# Side-chain replacements in a minibinder against DELTA-actitoxin-Afr1c

The target is DELTA-actitoxin-Afr1c, from Actiniaria.

Target sequence: SAEVAGAIIDGASLTFDVLQTVLKALGDVSRKIAVGIDNEPGMTWTAMNTYFRSGTSDVILPHTVPHSKALLYDGQKNRGPVTTGVVGVIAYAMSDGNTLAVLFSIPFDYNLYSNWWNVKVYKGHRRADQAMYEELYYDFSPFRGDNGWHTKSIGYGLKGRGFMNSSGKAILQIHVNKV

Starting binder sequence: MTIIEKIIKDPELVGKAEFIAENIIDEKEKNGSMAAFKDEDGKLLVASARLDDKGNVLEVYIYDEDANLLKEKKYKQ

Modelled complex:
């Protein structure tokens, strides 16, 4: 199978090397992200949306992520008259009726800001939007992208374990498991 | 006129500018302000100002649209 943004791969195949390949495919852009999210807990995920506070993606979210598979996705800063980072929230409906939400935040300016990420389960179906971004960025215990692994309970018997680089060209690798 | 608009008018930094947008930094990050603007030649630039707890300017950085640092100025306390 192809290891490209917008694809599904085996969850066991999600590695830093795969995400670096996704990242390099975006070309020489000063702020970009490759995202991999592994679905280990025996559910099926169905794409809802990506909300971009800033930046964009050249692909759409993989529609369905079966159990034991991982999605690949990417984003980059906007081209045009205003320079910004790449910041947004990915939302997937889970087969238990709840929503998996993933925050990614890569700023333009590292003198004032840092990379951040988050993962959380919301009750019911809830599309990603500005309000969800604010909740994940300010309130629900986000992690700094610090070139390290972090783990937390994300509700509903699940945990998230993830890694994000600290630089403007970053991977975000997340594994969602049963607690 | 915002603090960062006043600062970039310093001839050591930019002088004439057309401001596009401003962002005020919250408590999670360092105190500061960031603005996108055009200089008089139409070049797109970003200014970043770090502030102390009282709102005094500590440092200002000017970047191009690719995040290359072009100028900086540090203010005495």
């Amino acid at each position: 199978s192809a290891e490209v943004a917008g694809a599904i791969i085996d969850g066991a195949s999600l590695t830093f090397d795969v995400l670096q390949t996704v990242l390099k495919a975006l070309g020489d852009v000063s702020r970009k992200i490759a995202v991999g999210i592994d679905n280990e807990p025996g559910m099926t995920w169905t794409a809802m949306n990506t909300y971009f506070r800033s930046g964009t993606s050249d692909v759409i979210l993989p529609h369905t992520v079966p159990h034991s598979k991982a999605l690949l996705y990417d984003g980059q800063k906007n081209r045009g008259p205003v320079t910004t980072g790449v910041v947004g929230v990915i939302a997937y409906a889970m087969s238990d009726g709840n929503t998996l939400a993933v925050l990614f935040s890569i700023p333009f300016d590292y003198n004032l800001y840092s990379n951040w990420w988050n993962v959380k389960v919301y009750k019911g179906h809830r599309r990603a939007d500005q309000a969800m971004y604010e909740e994940l960025y300010y309130d629900f215990s986000p992690f700094r992208g610090d070139n390290g692994w972090h783990t937390k309970s994300i509700g509903y018997g699940l945990k998230g374990r993830g890694f994000m680089n600290s630089s403007g060209k970053a991977i975000l690798q997340i594994h969602v498991n049963k607690v | 006129m915002t603090i960062i608009e006043k600062i970039i008018k310093d001839p050591e930094l930019v002088g004439k500018a057309e401001f596009i947008a401003e962002n005020i930094i919250d408590e999670k990050e360092k105190n500061g302000s960031m603005a996108a603007f055009k200089d008089e030649d139409g070049k797109l630039l970003v200014a970043s100002a770090r502030l102390d707890d009282k709102g005094n300017v500590l440092e200002v950085y000017i970047y191009d649209e690719d995040a290359n640092l072009l100028k900086e100025k540090k203010y005495k306390q």

All structures and binding outcomes here are computational predictions, not experimental measurements.

## 1. D64A

Replacing the binder's loop residue D64 with alanine leaves it about as likely to bind, by the model. Neither version has a reliable position on the target, so removing the carboxylate cannot be tied to any contact. The starting design remains the parent, the sequence on which the next variant is built.

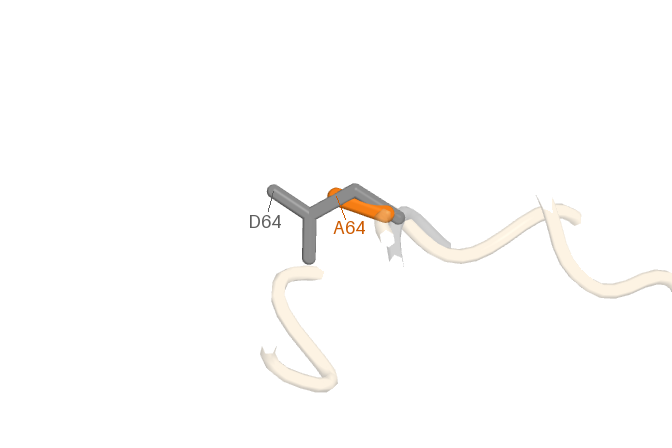
The D64A site, with the old side chain gray and the new one orange; target residues, blue in close-ups, are too distant to appear. Here and below, any dashes link polar atoms that lie close in one sampled model; only those that persist from model to model count as bonds in the text.

## 2. K28W and D66E

Two loop replacements, K28W and D66E, make the binder less likely to bind in the prediction. One trades a positive charge for a large aromatic ring and the other lengthens an acid, but without a dependable pose, contacts cannot explain the decline. Neither is kept.

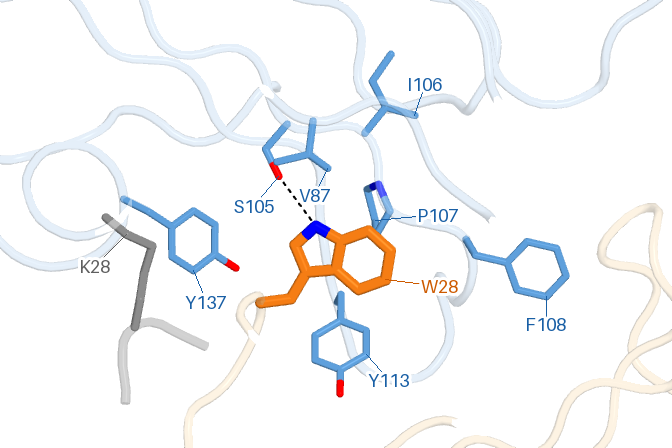
K28W near target residues including F108, Y113 and Y137, with the old binder laid onto the new pose.

## 3. A49G and E65F

With A49G in strand 3 and E65F in a loop, the model finds binding less likely. The binder's placement is still uncertain. Glycine often destabilizes a strand, but this variant cannot separate that possibility from the effect of the phenylalanine. Both are dropped.

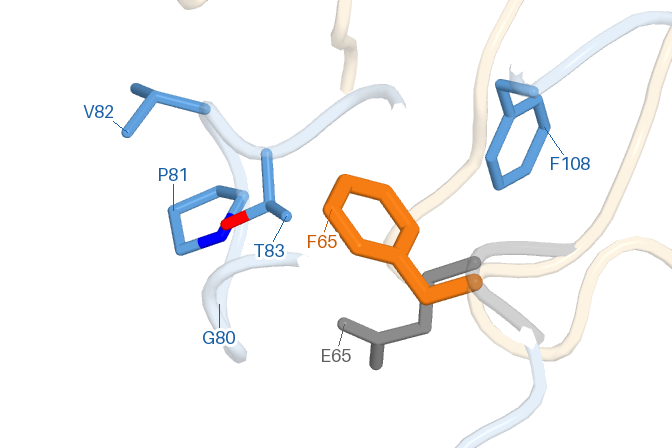
E65F beside target G80, P81, V82, T83 and F108.

## 4. E65F

On its own, E65F is also predicted to make binding less likely. The phenylalanine is therefore unfavorable even without A49G, although there is still no trustworthy interface to show why. The starting design stays the parent.

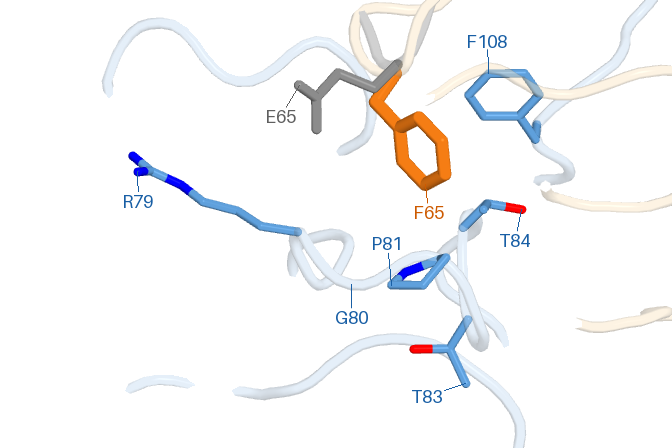
E65F with target R79, G80, P81, T83, T84 and F108.

## 5. K30H

The loop replacement K30H makes the binder far more likely to bind, by the model. A defined pose emerges, in which binder H30 rests against target L112 and uses its backbone to hydrogen-bond with target Y113. A compact, mostly neutral ring plausibly suits this hydrophobic surface better than a flexible, charged lysine. This variant becomes the parent.

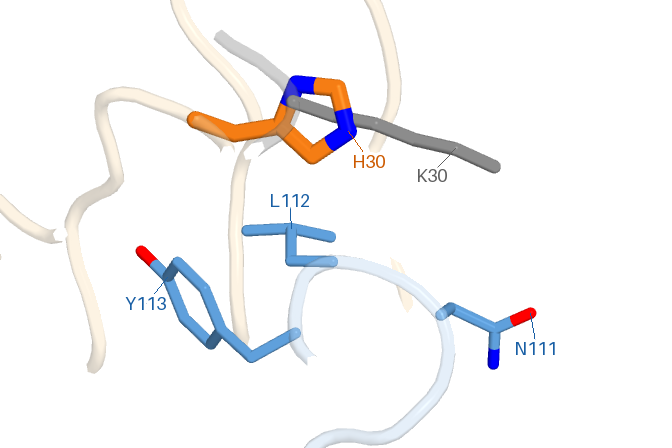
K30H next to target N111, L112 and Y113.

## 6. E27L and A67N

Combining the loop replacements E27L and A67N leaves binding far less likely in the model. Binder E27 lies against target Y113 and Y137 and hydrogen-bonds to the latter; leucine retains only the Y113 contact. Binder N67 keeps alanine's contact with target F108, and adds contact with R31 and hydrogen bonds to S30 and the F108 backbone.

Elsewhere, binder I25, E29 and H30 lose interactions with target Y113 or S114. Disturbing this loop may outweigh the gains, though neither replacement is isolated. The parent stands.

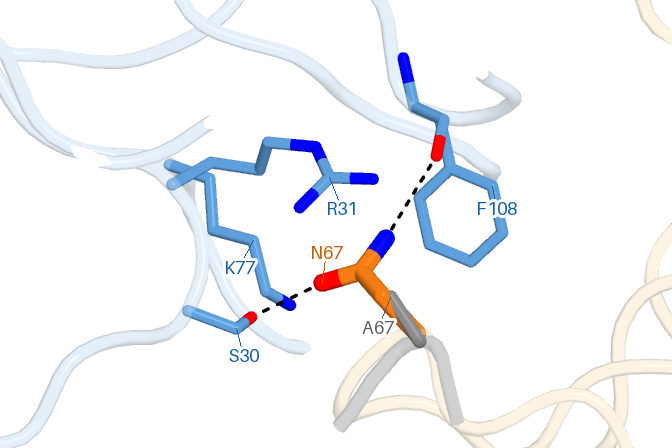
A67N among target S30, R31, K77 and F108.

## 7. Y63M and E65D

The variant carrying Y63M in strand 4 and E65D in the following loop is less likely to bind, by the model. Methionine preserves the tyrosine's packing against target F108 and D109 but loses its hydrogen bonds to D109 and N111. The shorter acid at binder position 65 still grazes target K77 and F108, but no longer G80 or P81. The missing hydrogen bonds are a plausible cause, although E65D may contribute. Neither carries forward.

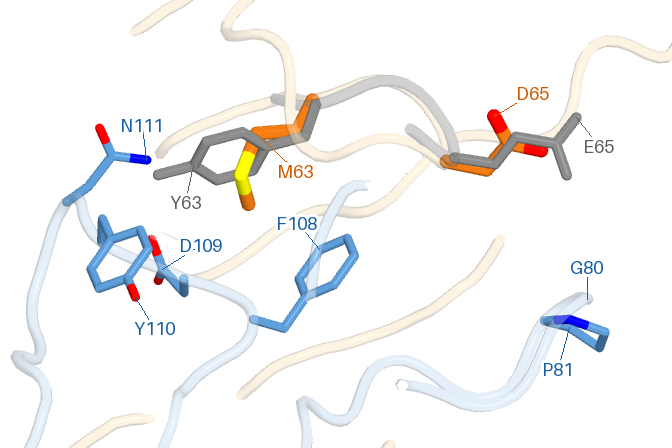
Y63M and E65D with target G80, P81 and F108 through N111.

## 8. N56K

N56K lowers the predicted likelihood of binding. Neither residue at this binder loop position makes a lasting contact with the target, and the hydrogen bond gained between binder H30 and the target L112 backbone does not explain a decline. N56 is retained.

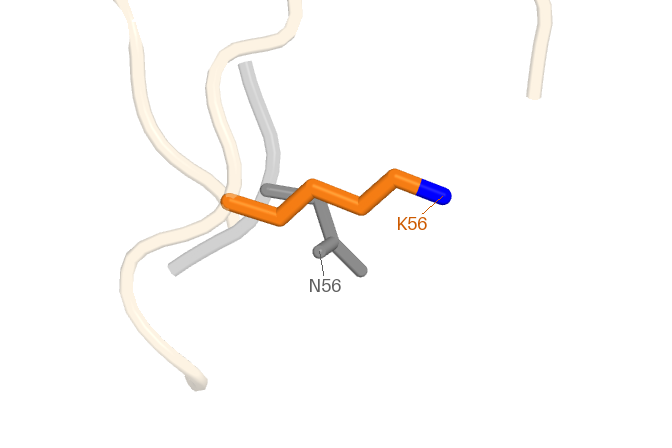
The N56K site, with no target residue near enough to draw.

## 9. Y63R

With Y63R, the modelled chance of binding is essentially unchanged. Like tyrosine, arginine lies against target F108 and hydrogen-bonds to N111, while a salt bridge replaces the hydrogen bond to D109. Binder S48 also gains contact with target D109. Set beside the methionine variant, this suggests that the position suits a side chain that both packs and donates hydrogen bonds. The parent keeps Y63.

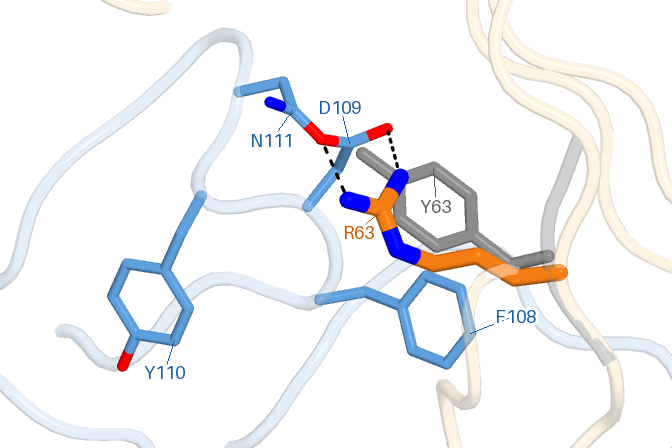
Y63R facing target F108, D109, Y110 and N111.

## 10. E65I

The model judges the E65I variant less likely to bind. Glutamate only brushes target K77, G80, P81 and F108, whereas isoleucine makes a backbone hydrogen bond to K77. Binder S48 gains contact with target D109, but binder L44 loses target P81. Since phenylalanine was also unfavorable here, the position may be too exposed for a hydrophobic side chain. E65 stays.

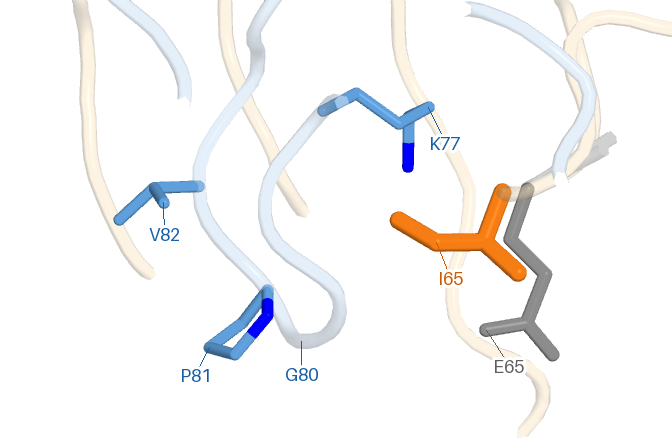
E65I near target K77, G80, P81 and V82.

## 11. A67S

A67S yields a variant that is less likely to bind, according to the model. Both residues touch target F108, so the added hydroxyl may simply be a poorer neighbor for that nonpolar ring. Hydrogen bonds also rearrange between binder K28 and target Y137, and binder H30 exchanges its bond to target Y113 for one to the L112 backbone. The parent is unchanged.

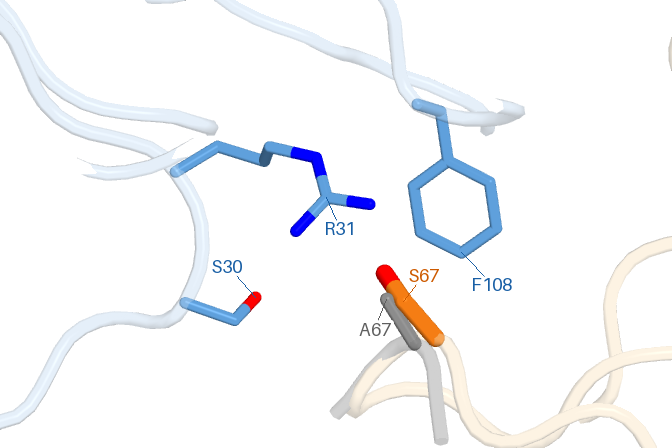
A67S alongside target S30, R31 and F108.

## 12. E29I and A35Y

Pairing E29I in a loop with A35Y in strand 2 makes binding less likely in the prediction. Binder E29 nestles against target Y113, S114 and W116, hydrogen-bonds to the last two and forms a salt bridge with R144. Isoleucine keeps only the Y113 contact, and binder Y35 loses alanine's light touch on target T83.

The pose shifts, and binder N23 and D26 lose hydrogen bonds to target T83 and Y138, respectively. Removing the carboxylate is a reasonable explanation, but the bulky tyrosine could also be responsible. Both are discarded.

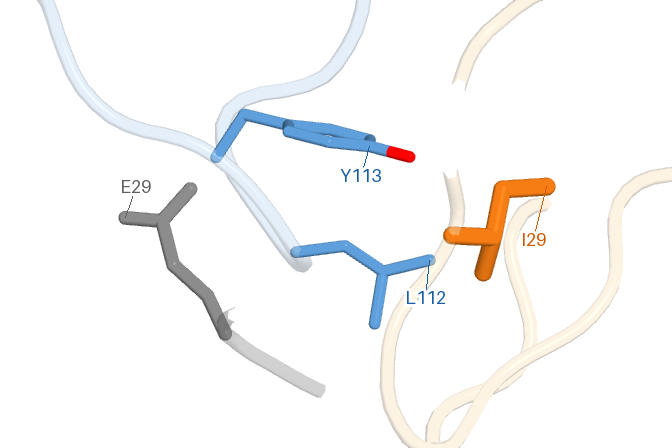
E29I by target L112 and Y113, with the old binder superimposed on the new pose.

## 13. Y61A

After Y61A in strand 4, the binder is far more likely to bind, by the model. Tyrosine presses against target N111 and L112, while alanine only skims D109 and N111. Binder I25 and M34 now reach target L112, and M34 also meets D109.

The large ring may have kept these neighbors from settling onto the target. The improvement comes even though binder D26 loses its hydrogen bond to target Y138 and binder E27 parts from target Y137. The new parent carries K30H and Y61A.

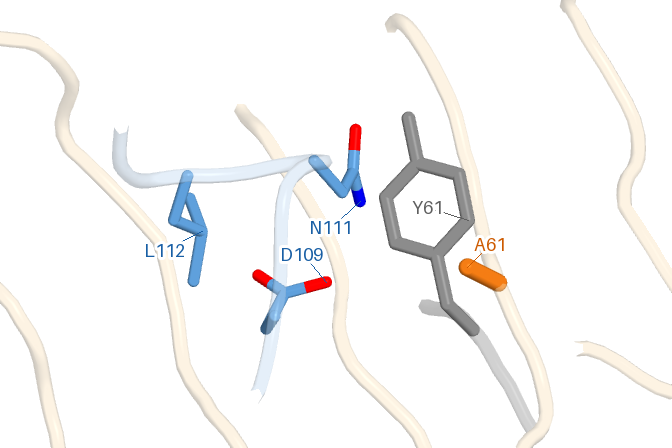
Y61A opposite target D109, N111 and L112.

## 14. K28L

Predicted binding becomes far less likely with K28L. In the parent, this loop lysine lies along target W116, Y137 and Y138 and hydrogen-bonds to the Y137 backbone. With leucine, the binder no longer has a reliable placement. The aromatic patch seems to suit lysine's long aliphatic stem and charged tip, which a shorter, branched side chain cannot reproduce. K28 is kept.

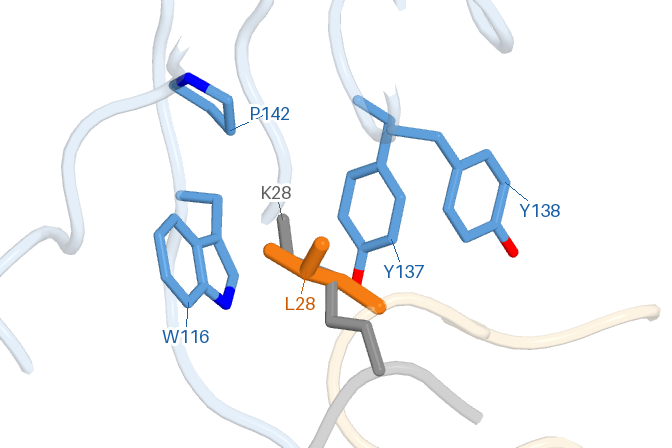
K28L with target W116, Y137, Y138 and P142.

## 15. I25V and E27S

Together, the loop replacements I25V and E27S make the binder more likely to bind in the model. Valine maintains isoleucine's contact with target L112. Serine gives up glutamate's hydrogen bond to target Y138, bonding instead to the L112 backbone and fitting against L112 and Y113.

Between them, binder D26 gains a salt bridge with target R53 and hydrogen bonds to Y113 and Y138. Smaller side chains may let the loop seat more closely, though the credit belongs to the pair. Both join the parent.

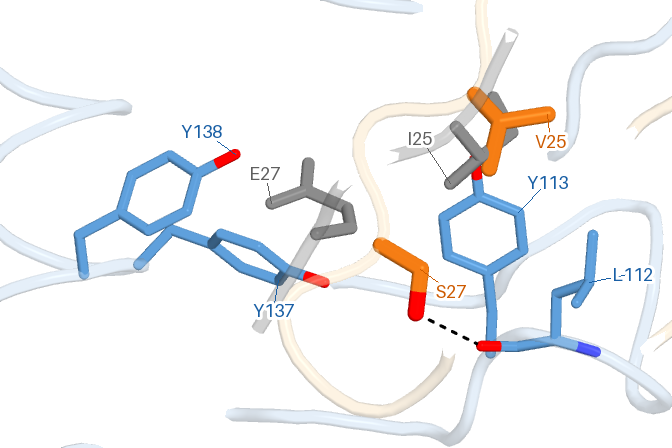
I25V and E27S beside target L112, Y113, Y137 and Y138.

## 16. A61Y

Restoring tyrosine through A61Y leaves the variant far less likely to bind, by the model. Alanine contacts target N111, while the ring reaches L112 as well. Binder V25 moves from target L112 to Y113, and binder D26 loses its hydrogen bonds to Y113. This supports the inference that bulk at position 61 interferes with the seating of that loop. The parent keeps A61.

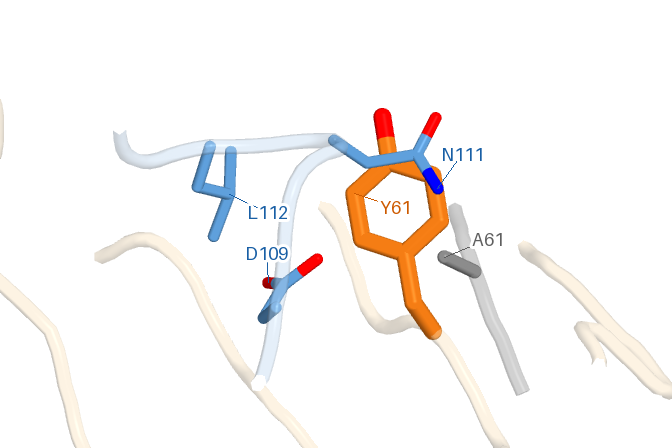
A61Y next to target D109, N111 and L112.

## 17. I3V

The I3V replacement in helix 1 makes binding far less likely in the prediction. Neither side chain has a persistent target contact, yet binder V25 again trades target L112 for Y113, and binder D26 loses its hydrogen bonds to Y113. Altered packing inside the binder might spread to this loop, but direct contacts do not explain the result. I3 is retained.

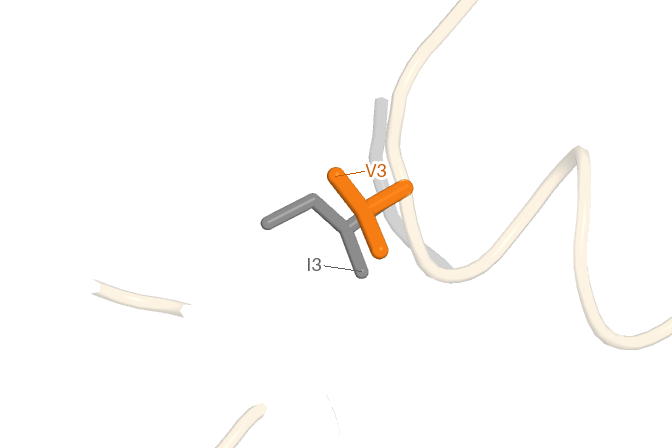
I3V with the old binder laid onto the new pose and no target residue close enough to show.

## The resulting design

The best design overall is variant 15, which carries I25V, E27S, K30H and Y61A. By the model, it is far more likely to bind than the starting design, and its interface is confidently predicted.

Final binder sequence: MTIIEKIIKDPELVGKAEFIAENIVDSKEHNGSMAAFKDEDGKLLVASARLDDKGNVLEVAIYDEDANLLKEKKYKQ

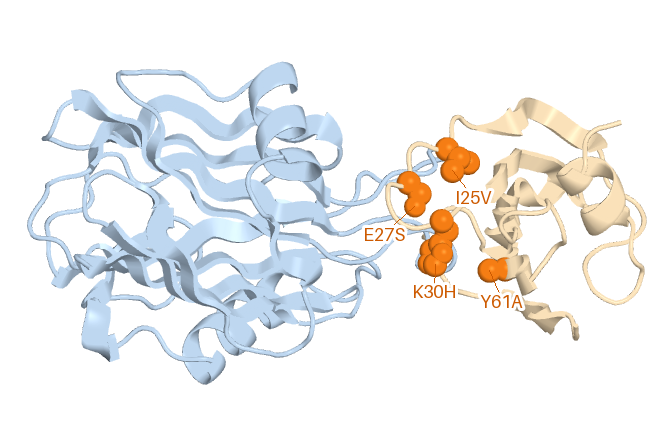
The final complex, with the target pale blue, the binder pale orange and side chains that differ from the start as orange spheres.

## What this target wants from a binder

The predictions favor a binder loop, positions 25 to 30, fitted closely around target L112 and Y113. They prefer histidine to lysine at 30, and the smaller valine and serine as a pair at 25 and 27. Binder D26 supplies an acid for target R53, binder K28 lays a long, charged side chain along target W116, Y137 and Y138, and binder E29 offers hydrogen bonds to target S114 and W116.

On the binder's strands, the predictions favor a small residue at 61, which appears to let positions 25 and 34 reach target L112. Binder S48 adds hydrogen bonds to target D109 and N111. Position 63 accepts tyrosine or arginine, each combining contact with target F108 and a polar link to D109. In the next binder loop, glutamate at 65 and alanine at 67 fare best among the residues tried.

The model disfavors leucine at 28, tyrosine at 61, hydrophobic residues at 65 and serine at 67. Removing polar groups at 27, 29 or 63 also looks risky, although that evidence comes from paired replacements. Distance from the interface is no guarantee of safety, since I3V and N56K both make predicted binding less likely.